A tyrosine stands out at this site: its ring sits on an exposed helix of the target and offers both a flat greasy face and a polar hydroxyl. The target is a metal ABC transporter solute-binding protein of the Zn/Mn family, from Vibrio quintilis. Proteins of this family capture metal ions and deliver them to a transporter in the membrane.

Target sequence: MIKADPADADYFRKRGNAYIQKLEKLNVWAKQKFAAIPQSQRKVLTSHDAFGYFGAEYGVKFLSPLGFSTEAQASANDVGELIQQLKSEHIHAYFIENQTDPRLVKQIAAASGAKAGGELYPEALTGKNGDAPTYVDAFTHNVDVMAASMK

The binder is a 72-residue minibinder built from helices.

Starting binder sequence: SLEEELREYREKVYREGVDEKEFKEFLKSYPVEDALLAMKAFLRAIREDGNFSERTRKAILNAFDKLLEASQ

The predicted pose of the binder on its target:
């Protein structure tokens, strides 16, 4: 049986509480950023759908030509249906992702009238880049860029 | 859904424990934004449910140190 050091347990409890406060504050901030935007305007076009769970939390709908698979080829019918959806839902902005080929999403945006909103950080870039941003920095950037383009 | 995936993984961690490396690998399997939501859910479970061992709590919190403060 491993003995717990009471000072260690108290230290980890305080750290856990500090992280909860930090992430709660971040969550509240992100919700406030999107709350200023009508739900019908919280829609973005990206190269692939890597943000599905984020969308549920903040009420953001992500559309993409490739879905979750970057190896899948979009058919001409799939592309045409996406263009019609972008037009009918008045989607204003598209975003490129740092590690993906943006050419298809740019073509679809041009055909539907969506404008460049900026670049989103791809998943899992934090931690190993010498100057890599923290998860909080990447999250903050993505929220700011998306919300600014939804107006 | 992320909630179902997190519930299943939380139950596994509760039954079996987890070390820091394993927990970091789990979080890195998600996009940054989803990983942050997962971190919040686990922090709440540690605080509210109280069922994780001290070794597992330490492993989870050390993983958060590495992922949230990597620039230190």

The tyrosine is the target's Y19. Around it lie F12, R15, G16, I20, L23 and E24, so grease and charge sit side by side. A second patch gathers Y53, F54, P122, Y135, A138 and F139. The binder covers both, mainly with its helices 3 and 4.

Every effect on binding described here comes from a computed score of the modelled interface; nothing has been measured. Each variant is compared with the reference, the best design so far, which at first is the starting binder. Before reading each answer, try a guess.

What might L43S/F64I do? In the reference, L43 on binder helix 3 packs on the target's G16, Y19 and I20, and F64 on helix 4 packs on Y19.

The pair is expected to hurt affinity badly, and the reference stays. The model finds no reliable placement for this variant, so new contacts cannot be read. A likely factor is that serine is small and polar where leucine had filled a greasy spot, though F64I changes at the same time.

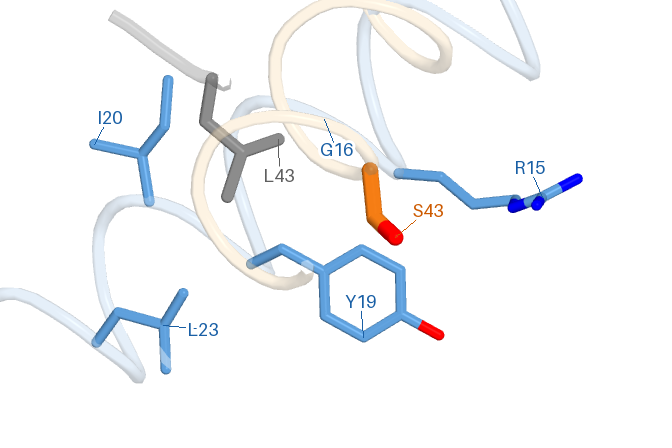
L43S drawn on the reference's pose, with the old side chain in gray, the new one in orange and the target's R15, G16, Y19, I20 and L23 in blue. Only one of the repeated predictions is pictured each time, with dashes for its possible hydrogen bonds; some don't hold up in repeat predictions, and the text doesn't count them.

Does S1A/E69K matter, given how little these residues do? S1, in the binder's first loop, only grazes the target's Y53, and E69, late in helix 4, only grazes Y19.

It does: the variant is expected to reduce affinity, and the reference is kept. Its pose is uncertain. Contacts this faint do not explain the loss, and the two changes cannot be separated.

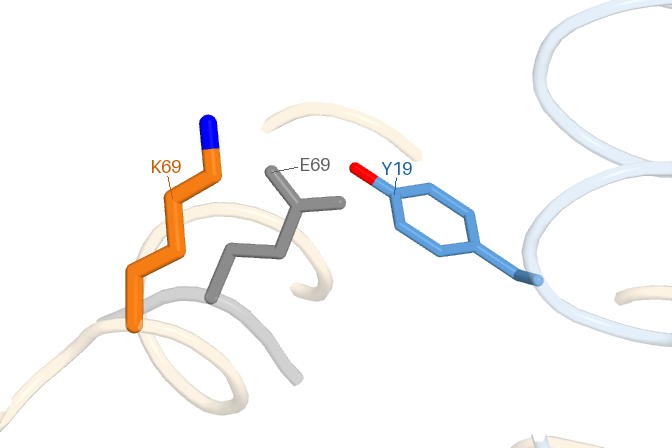
E69K on binder helix 4, shown with the target's Y19.

How does the interface take L2F/D65L? L2, on binder helix 1, packs on the target's Y53. D65, on helix 4, forms a salt bridge with R15 and a hydrogen bond to Y19.

The variant is predicted to be damaging, so neither change is carried forward. With no dependable pose, the model does not show what replaces the old contacts. Whether the larger ring at 2 or the lost charge at 65 matters stays open.

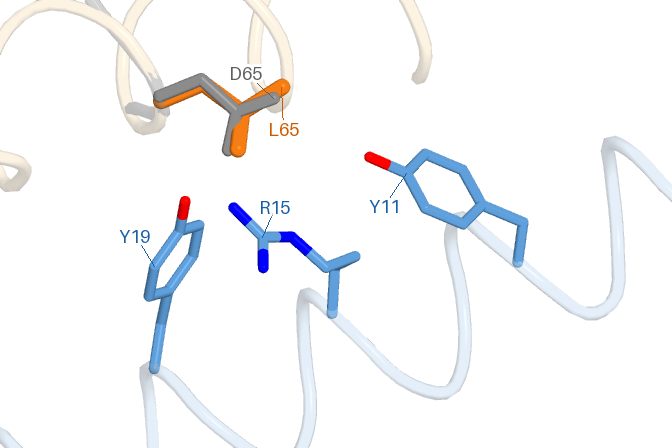
D65L on binder helix 4, shown with the target's Y11, R15 and Y19.

What follows from L36N/R47Y? Both positions are on binder helix 3, where L36 packs on the target's Y135 and F139 and R47 packs on I20.

A severe loss of affinity is expected, and the reference remains. The model cannot settle this variant on the target. Asparagine is polar, and probably a poor partner for the two aromatic rings that L36 covers; the share of R47Y is unknown.

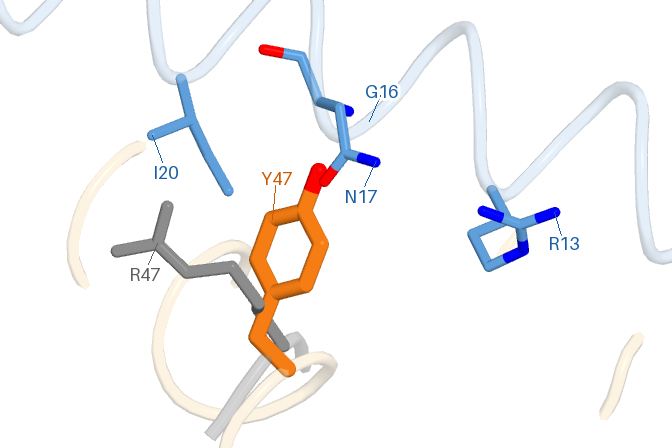
R47Y drawn on the reference's pose, with the target's R13, G16, N17 and I20.

Can E33D/L67H be absorbed? E33 on binder helix 3 packs on the target's F51, F54 and F139 and hydrogen-bonds to N142. L67 on helix 4 only brushes Y135.

The variant is predicted to be tolerated, with no real change, and the reference stays. D33 keeps F54, F139 and the hydrogen bond to N142 but gives up F51. H67 packs on Y135, and the two backbones hydrogen-bond there. Elsewhere V32 reaches E123, L37 reaches Y53, and L43 leaves G16. Aspartate keeps glutamate's charge in a shorter side chain, which may be why so little shifts.

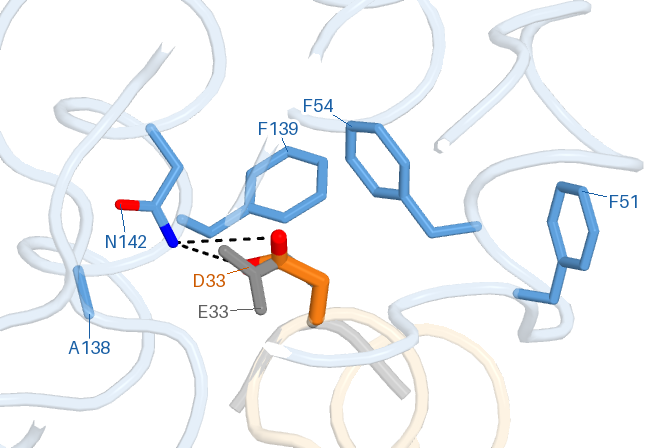
E33D on binder helix 3, shown with the target's F51, F54, A138, F139 and N142.

What of M39F/R44D, also on binder helix 3? M39 packs on the target's Y135, while R44 forms a salt bridge with E24.

This one is expected to hurt a great deal, and the reference is unchanged. No trustworthy pose emerges. R44D puts a negative charge where a positive one had faced E24, so repulsion is a reasonable suspect, but M39F is not tested apart from it.

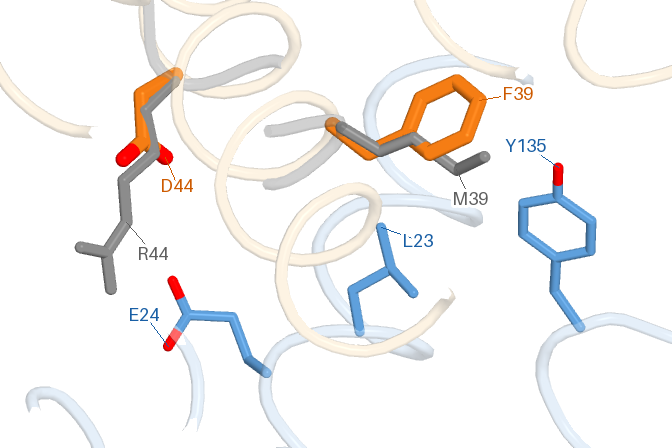
M39F and R44D drawn on the reference's pose, with the target's L23, E24 and Y135.

What does E54K/F64I bring? E54, near the start of binder helix 4, only skims the target's A4 and A9, and F64 packs on Y19.

The variant is predicted to be strongly advantageous. It becomes the new reference, so K54 and I64 are both carried forward. K54 forms a salt bridge with D8 and packs on F12, while I64 has no lasting contact with the target. K40 now packs on L23 and pairs with E24, and L43 loses G16. The new attraction between opposite charges at D8 probably helps, though F64I comes along and the gain cannot be divided.

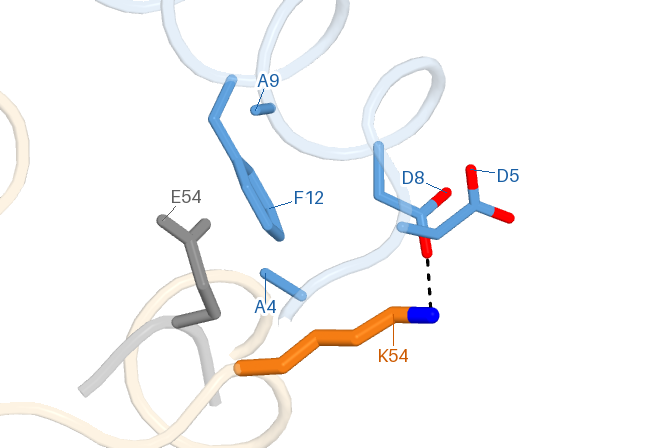
E54K on binder helix 4, shown with the target's A4, D5, D8, A9 and F12.

Against this new reference, how does L36V/K40E fare? L36 packs on the target's Y135 and F139, and K40, also on helix 3, packs on L23 and E24 and forms a salt bridge with E24.

It is expected to reduce affinity, and the reference holds. V36 still packs on both rings, and E33 gains a contact with N142. E40 keeps L23 but now sets a negative charge near the negative E24, the likelier source of trouble, although V36 is also smaller than leucine.

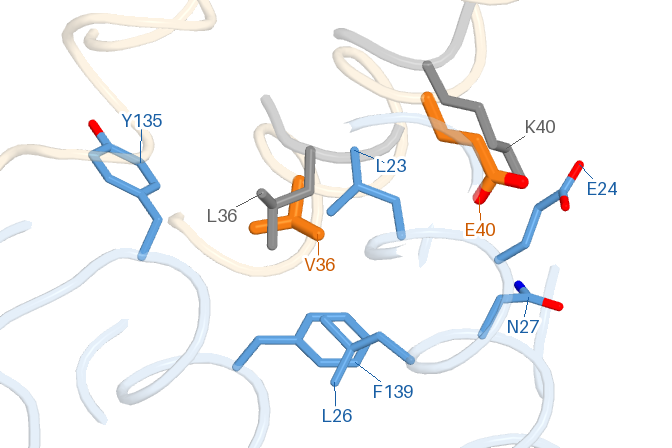
L36V and K40E on binder helix 3, shown with the target's L23, E24, L26, N27, Y135 and F139.

Is L36N/K40Q gentler, since glutamine is neutral? The same contacts are at stake: L36 with the target's Y135 and F139, K40 with L23 and E24.

No: a heavy loss of affinity is expected, and the reference stands. The model is unsure where the binder sits. Asparagine again puts a polar group where leucine met aromatic rings, a plausible cause, while K40Q also removes the charge that paired with E24.

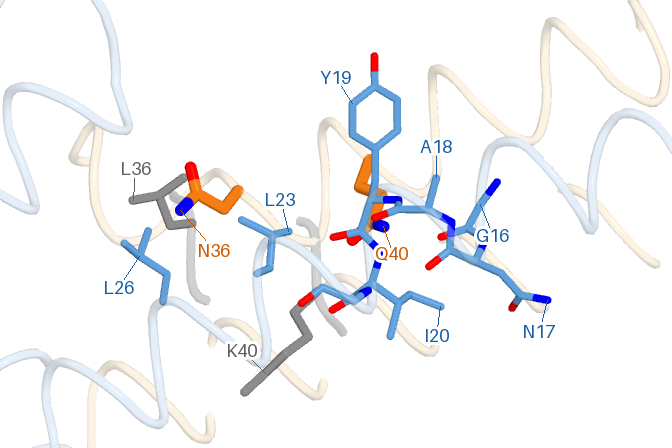
L36N and K40Q drawn on the reference's pose, with the target's G16, N17, A18, Y19, I20, Q21, L23 and L26.

Does R57V/A70M make use of quieter positions? R57 on binder helix 4 has no stable contact with the target, and A70, in the closing loop, just grazes P133 and T134.

The variant is predicted to be neutral, so the reference is kept. V57 packs on F12, while M70 still only grazes the same two residues. L36 also reaches L23, I64 packs on Y19, and the backbone of L61 hydrogen-bonds to R15. Why these additions bring no predicted benefit is not clear from the contacts.

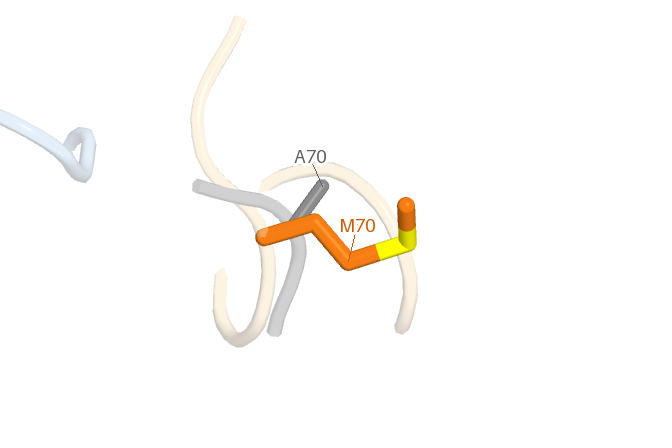
A70M in the binder's closing loop, where no target residue is close enough to be drawn.

What about L2M/L37Y? L2 packs on the target's Y53, and L37, on binder helix 3, packs on E57.

This variant is predicted to be tolerated, neither better nor worse, and the reference stays. M2 still packs on Y53, and Y37 trades E57 for Y53. Methionine is greasy like leucine, which fits the lack of change at 2.

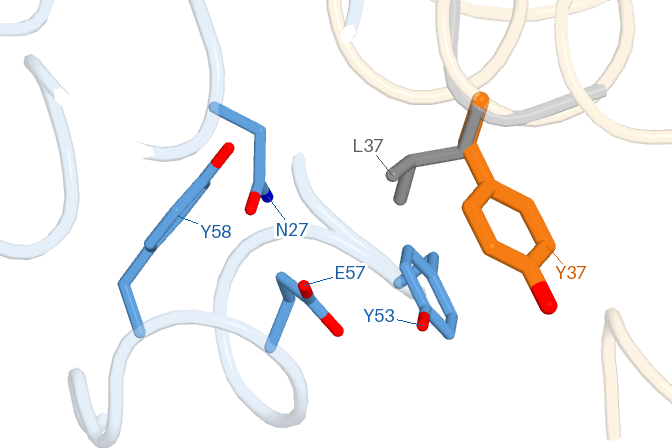
L37Y on binder helix 3, shown with the target's N27, Y53, E57 and Y58.

Do bigger rings help in L43F/L61Y? L43 packs on the target's Y19 and I20, and L61, on binder helix 4, packs on F12, R15 and Y19.

They are expected to hurt, and the reference is retained. Yet F43 keeps its partners and adds G16, while Y61 packs on Y11, F12 and R15 and hydrogen-bonds to R15, leaving Y19. The backbone of L2 also hydrogen-bonds to Y53, L36 reaches L23 and K40 reaches I20, while R47 lets go of I20. On balance, the contacts do not account for the drop.

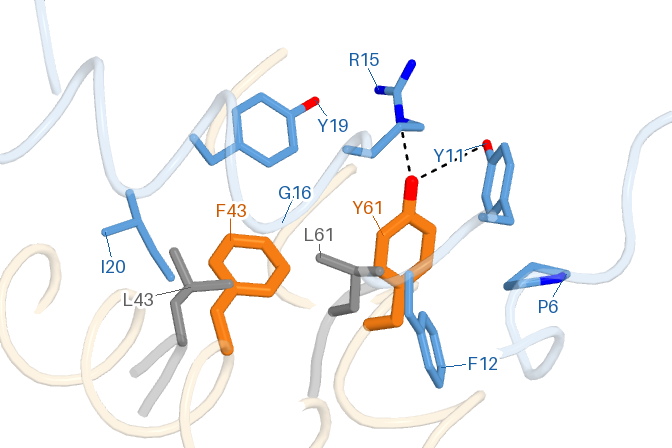
L43F and L61Y, shown with the target's P6, Y11, F12, R15, G16, Y19 and I20.

Can the interface spare two polar side chains in R47F/D65V? R47 packs on the target's I20 and hydrogen-bonds to N17. D65 forms a salt bridge with R15 and both hydrogen-bonds to and packs on Y19.

Apparently so: the variant is predicted to be tolerated at no clear cost, and the reference does not move. F47 packs on F12, R13 and N17, V65 still packs on Y19, and the backbone of L2 hydrogen-bonds to Y53. Greasy contact may be making up for the lost polar links.

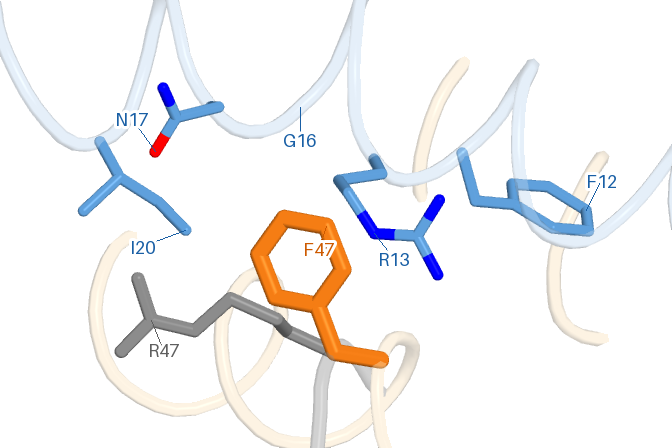
R47F on binder helix 3, shown with the target's F12, R13, G16, N17 and I20.

And V32D/R47W? V32, at the start of binder helix 3, packs on the target's P122, Y135 and A138, and its backbone hydrogen-bonds with that of P122. R47 packs on I20 and hydrogen-bonds to N17.

The variant is predicted to be severely damaging, and the reference remains. Its placement on the target cannot be trusted. A charged aspartate in a greasy pocket is a likely culprit, but R47W may contribute.

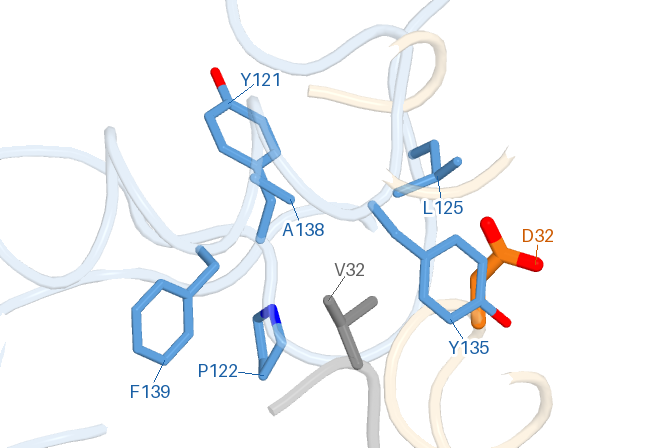
V32D drawn on the reference's pose, with the target's Y121, P122, L125, Y135, A138 and F139.

Is there anything to gain from more negative charge, as in N62D/A70E? N62 on binder helix 4 has no stable partner, and A70 barely meets the target's P133 and T134.

Affinity is expected to stay level, so the reference is kept. D62 does form a salt bridge with R15, while E70 meets P133 and T134 as faintly as before. R15 already pairs with D65 in the reference, so a second acid may add little.

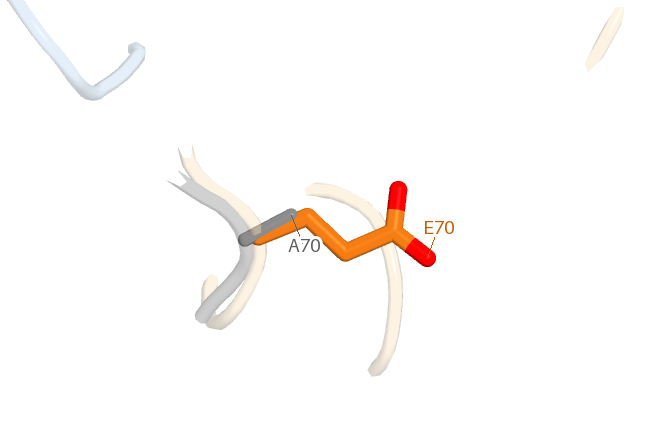
A70E in the binder's closing loop, where no target residue is close enough to be drawn.

What does K58E/E69N do to binder helix 4? K58 packs on the target's F12, and E69 only grazes Y19.

The variant is predicted to make no difference, and the reference carries on. E58 still packs on F12 despite its reversed charge, and N69 gains a hydrogen bond to Y19. K58 has no charged partner in the reference, which may be why the reversal costs little.

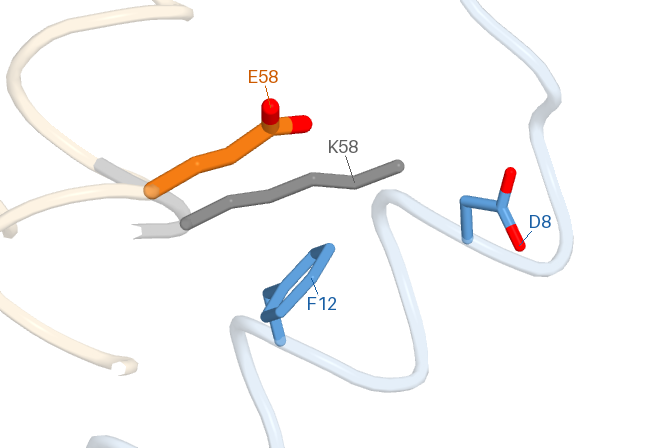
K58E on binder helix 4, shown with the target's D8 and F12.

How sensitive are two greasy contacts to L2P/L68I? L2 packs on the target's Y53, and L68, on binder helix 4, packs on Y19.

The pair is expected to reduce affinity, so the reference stays. P2 still packs on Y53 and I68 on Y19. What disappears is elsewhere: K40 loses its packing on E24 and its salt bridge with it. That lost attraction may be part of the reason.

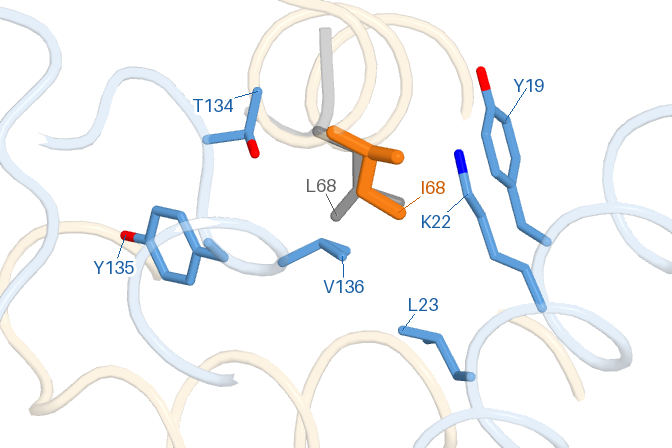
L68I on binder helix 4, shown with the target's Y19, K22, L23, T134, Y135 and V136.

What happens when two acids go at once, in E33A/D65F? E33 packs on the target's F51, F54 and F139 and hydrogen-bonds to N142. D65 has its salt bridge with R15 and its hydrogen bond and packing on Y19.

The variant is expected to enhance affinity greatly. It becomes the reference, and A33 and F65 are both carried forward. A33 keeps only F54 and F139. F65 packs on F12, R15, G16 and Y19, L68 reaches L23, and E69 forms a salt bridge with R15, while L61 lets go of R15. A broad aromatic ring beside F12 and Y19 is a plausible source of the gain, but E33A is not tested alone.

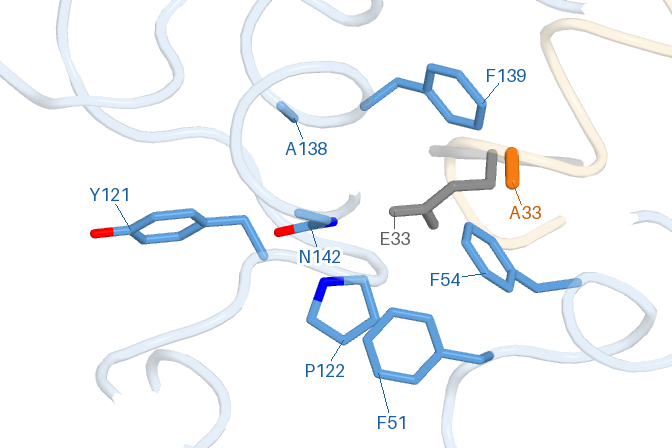
E33A on binder helix 3, shown with the target's F51, F54, Y121, P122, A138, F139 and N142.

That last variant is the best design overall. It differs from the starting binder by E33A, E54K, F64I and D65F, and is predicted to bind far better.

Final binder sequence: SLEEELREYREKVYREGVDEKEFKEFLKSYPVADALLAMKAFLRAIREDGNFSKRTRKAILNAIFKLLEASQ

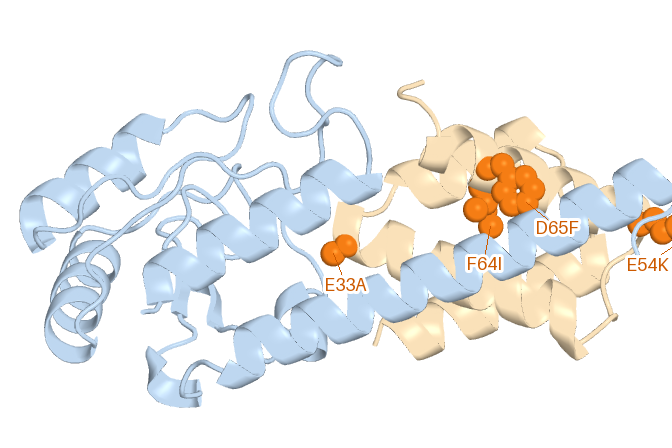
The whole final complex, with the target in pale blue, the binder in pale orange and the side chains that differ from the start as orange spheres.

What, then, does this target want from a binder? The predictions favor a greasy core on helix 3. Position 36 wants leucine against the target's Y135 and F139: both variants with asparagine there fall far behind, and the valine one also loses, though K40E may be to blame. Position 32 suits valine beside P122, Y135 and A138, and aspartate looks like a poor choice. Position 43 favors leucine against Y19 and I20. Serine is the likelier fault in its pair, since F64I later appears in a successful variant, while phenylalanine loses only in company with L61Y.

Positive charge belongs opposite E24, at positions 40 and 44. Acids at either position appear in losing pairs, so they are best avoided. K54, facing D8 and F12, belongs to a much improved variant, though its own share is unproven.

Position 65 rewards an open mind. Its salt bridge with R15 looks dispensable: valine is tolerated and phenylalanine is part of a large gain, although leucine, paired with L2F, is not favored. A ring that can lie along F12 and Y19 is the best-supported choice. Position 33 needs no acid, since alanine sits in the best design, and aspartate is tolerated too.

Some positions stay uncertain. At 47, phenylalanine is tolerated, while tyrosine and tryptophan appear only beside suspect partners. At 2, leucine or methionine looks safer than phenylalanine or proline, but each was tried only in a pair. At 69, glutamate or asparagine can bond with Y19, whereas lysine sits in a losing pair. Positions 57, 58, 62 and 70 accept the changes tried without predicted benefit, so effort is better spent on the greasy core, the charges facing E24 and D8, and the ring beside Y19.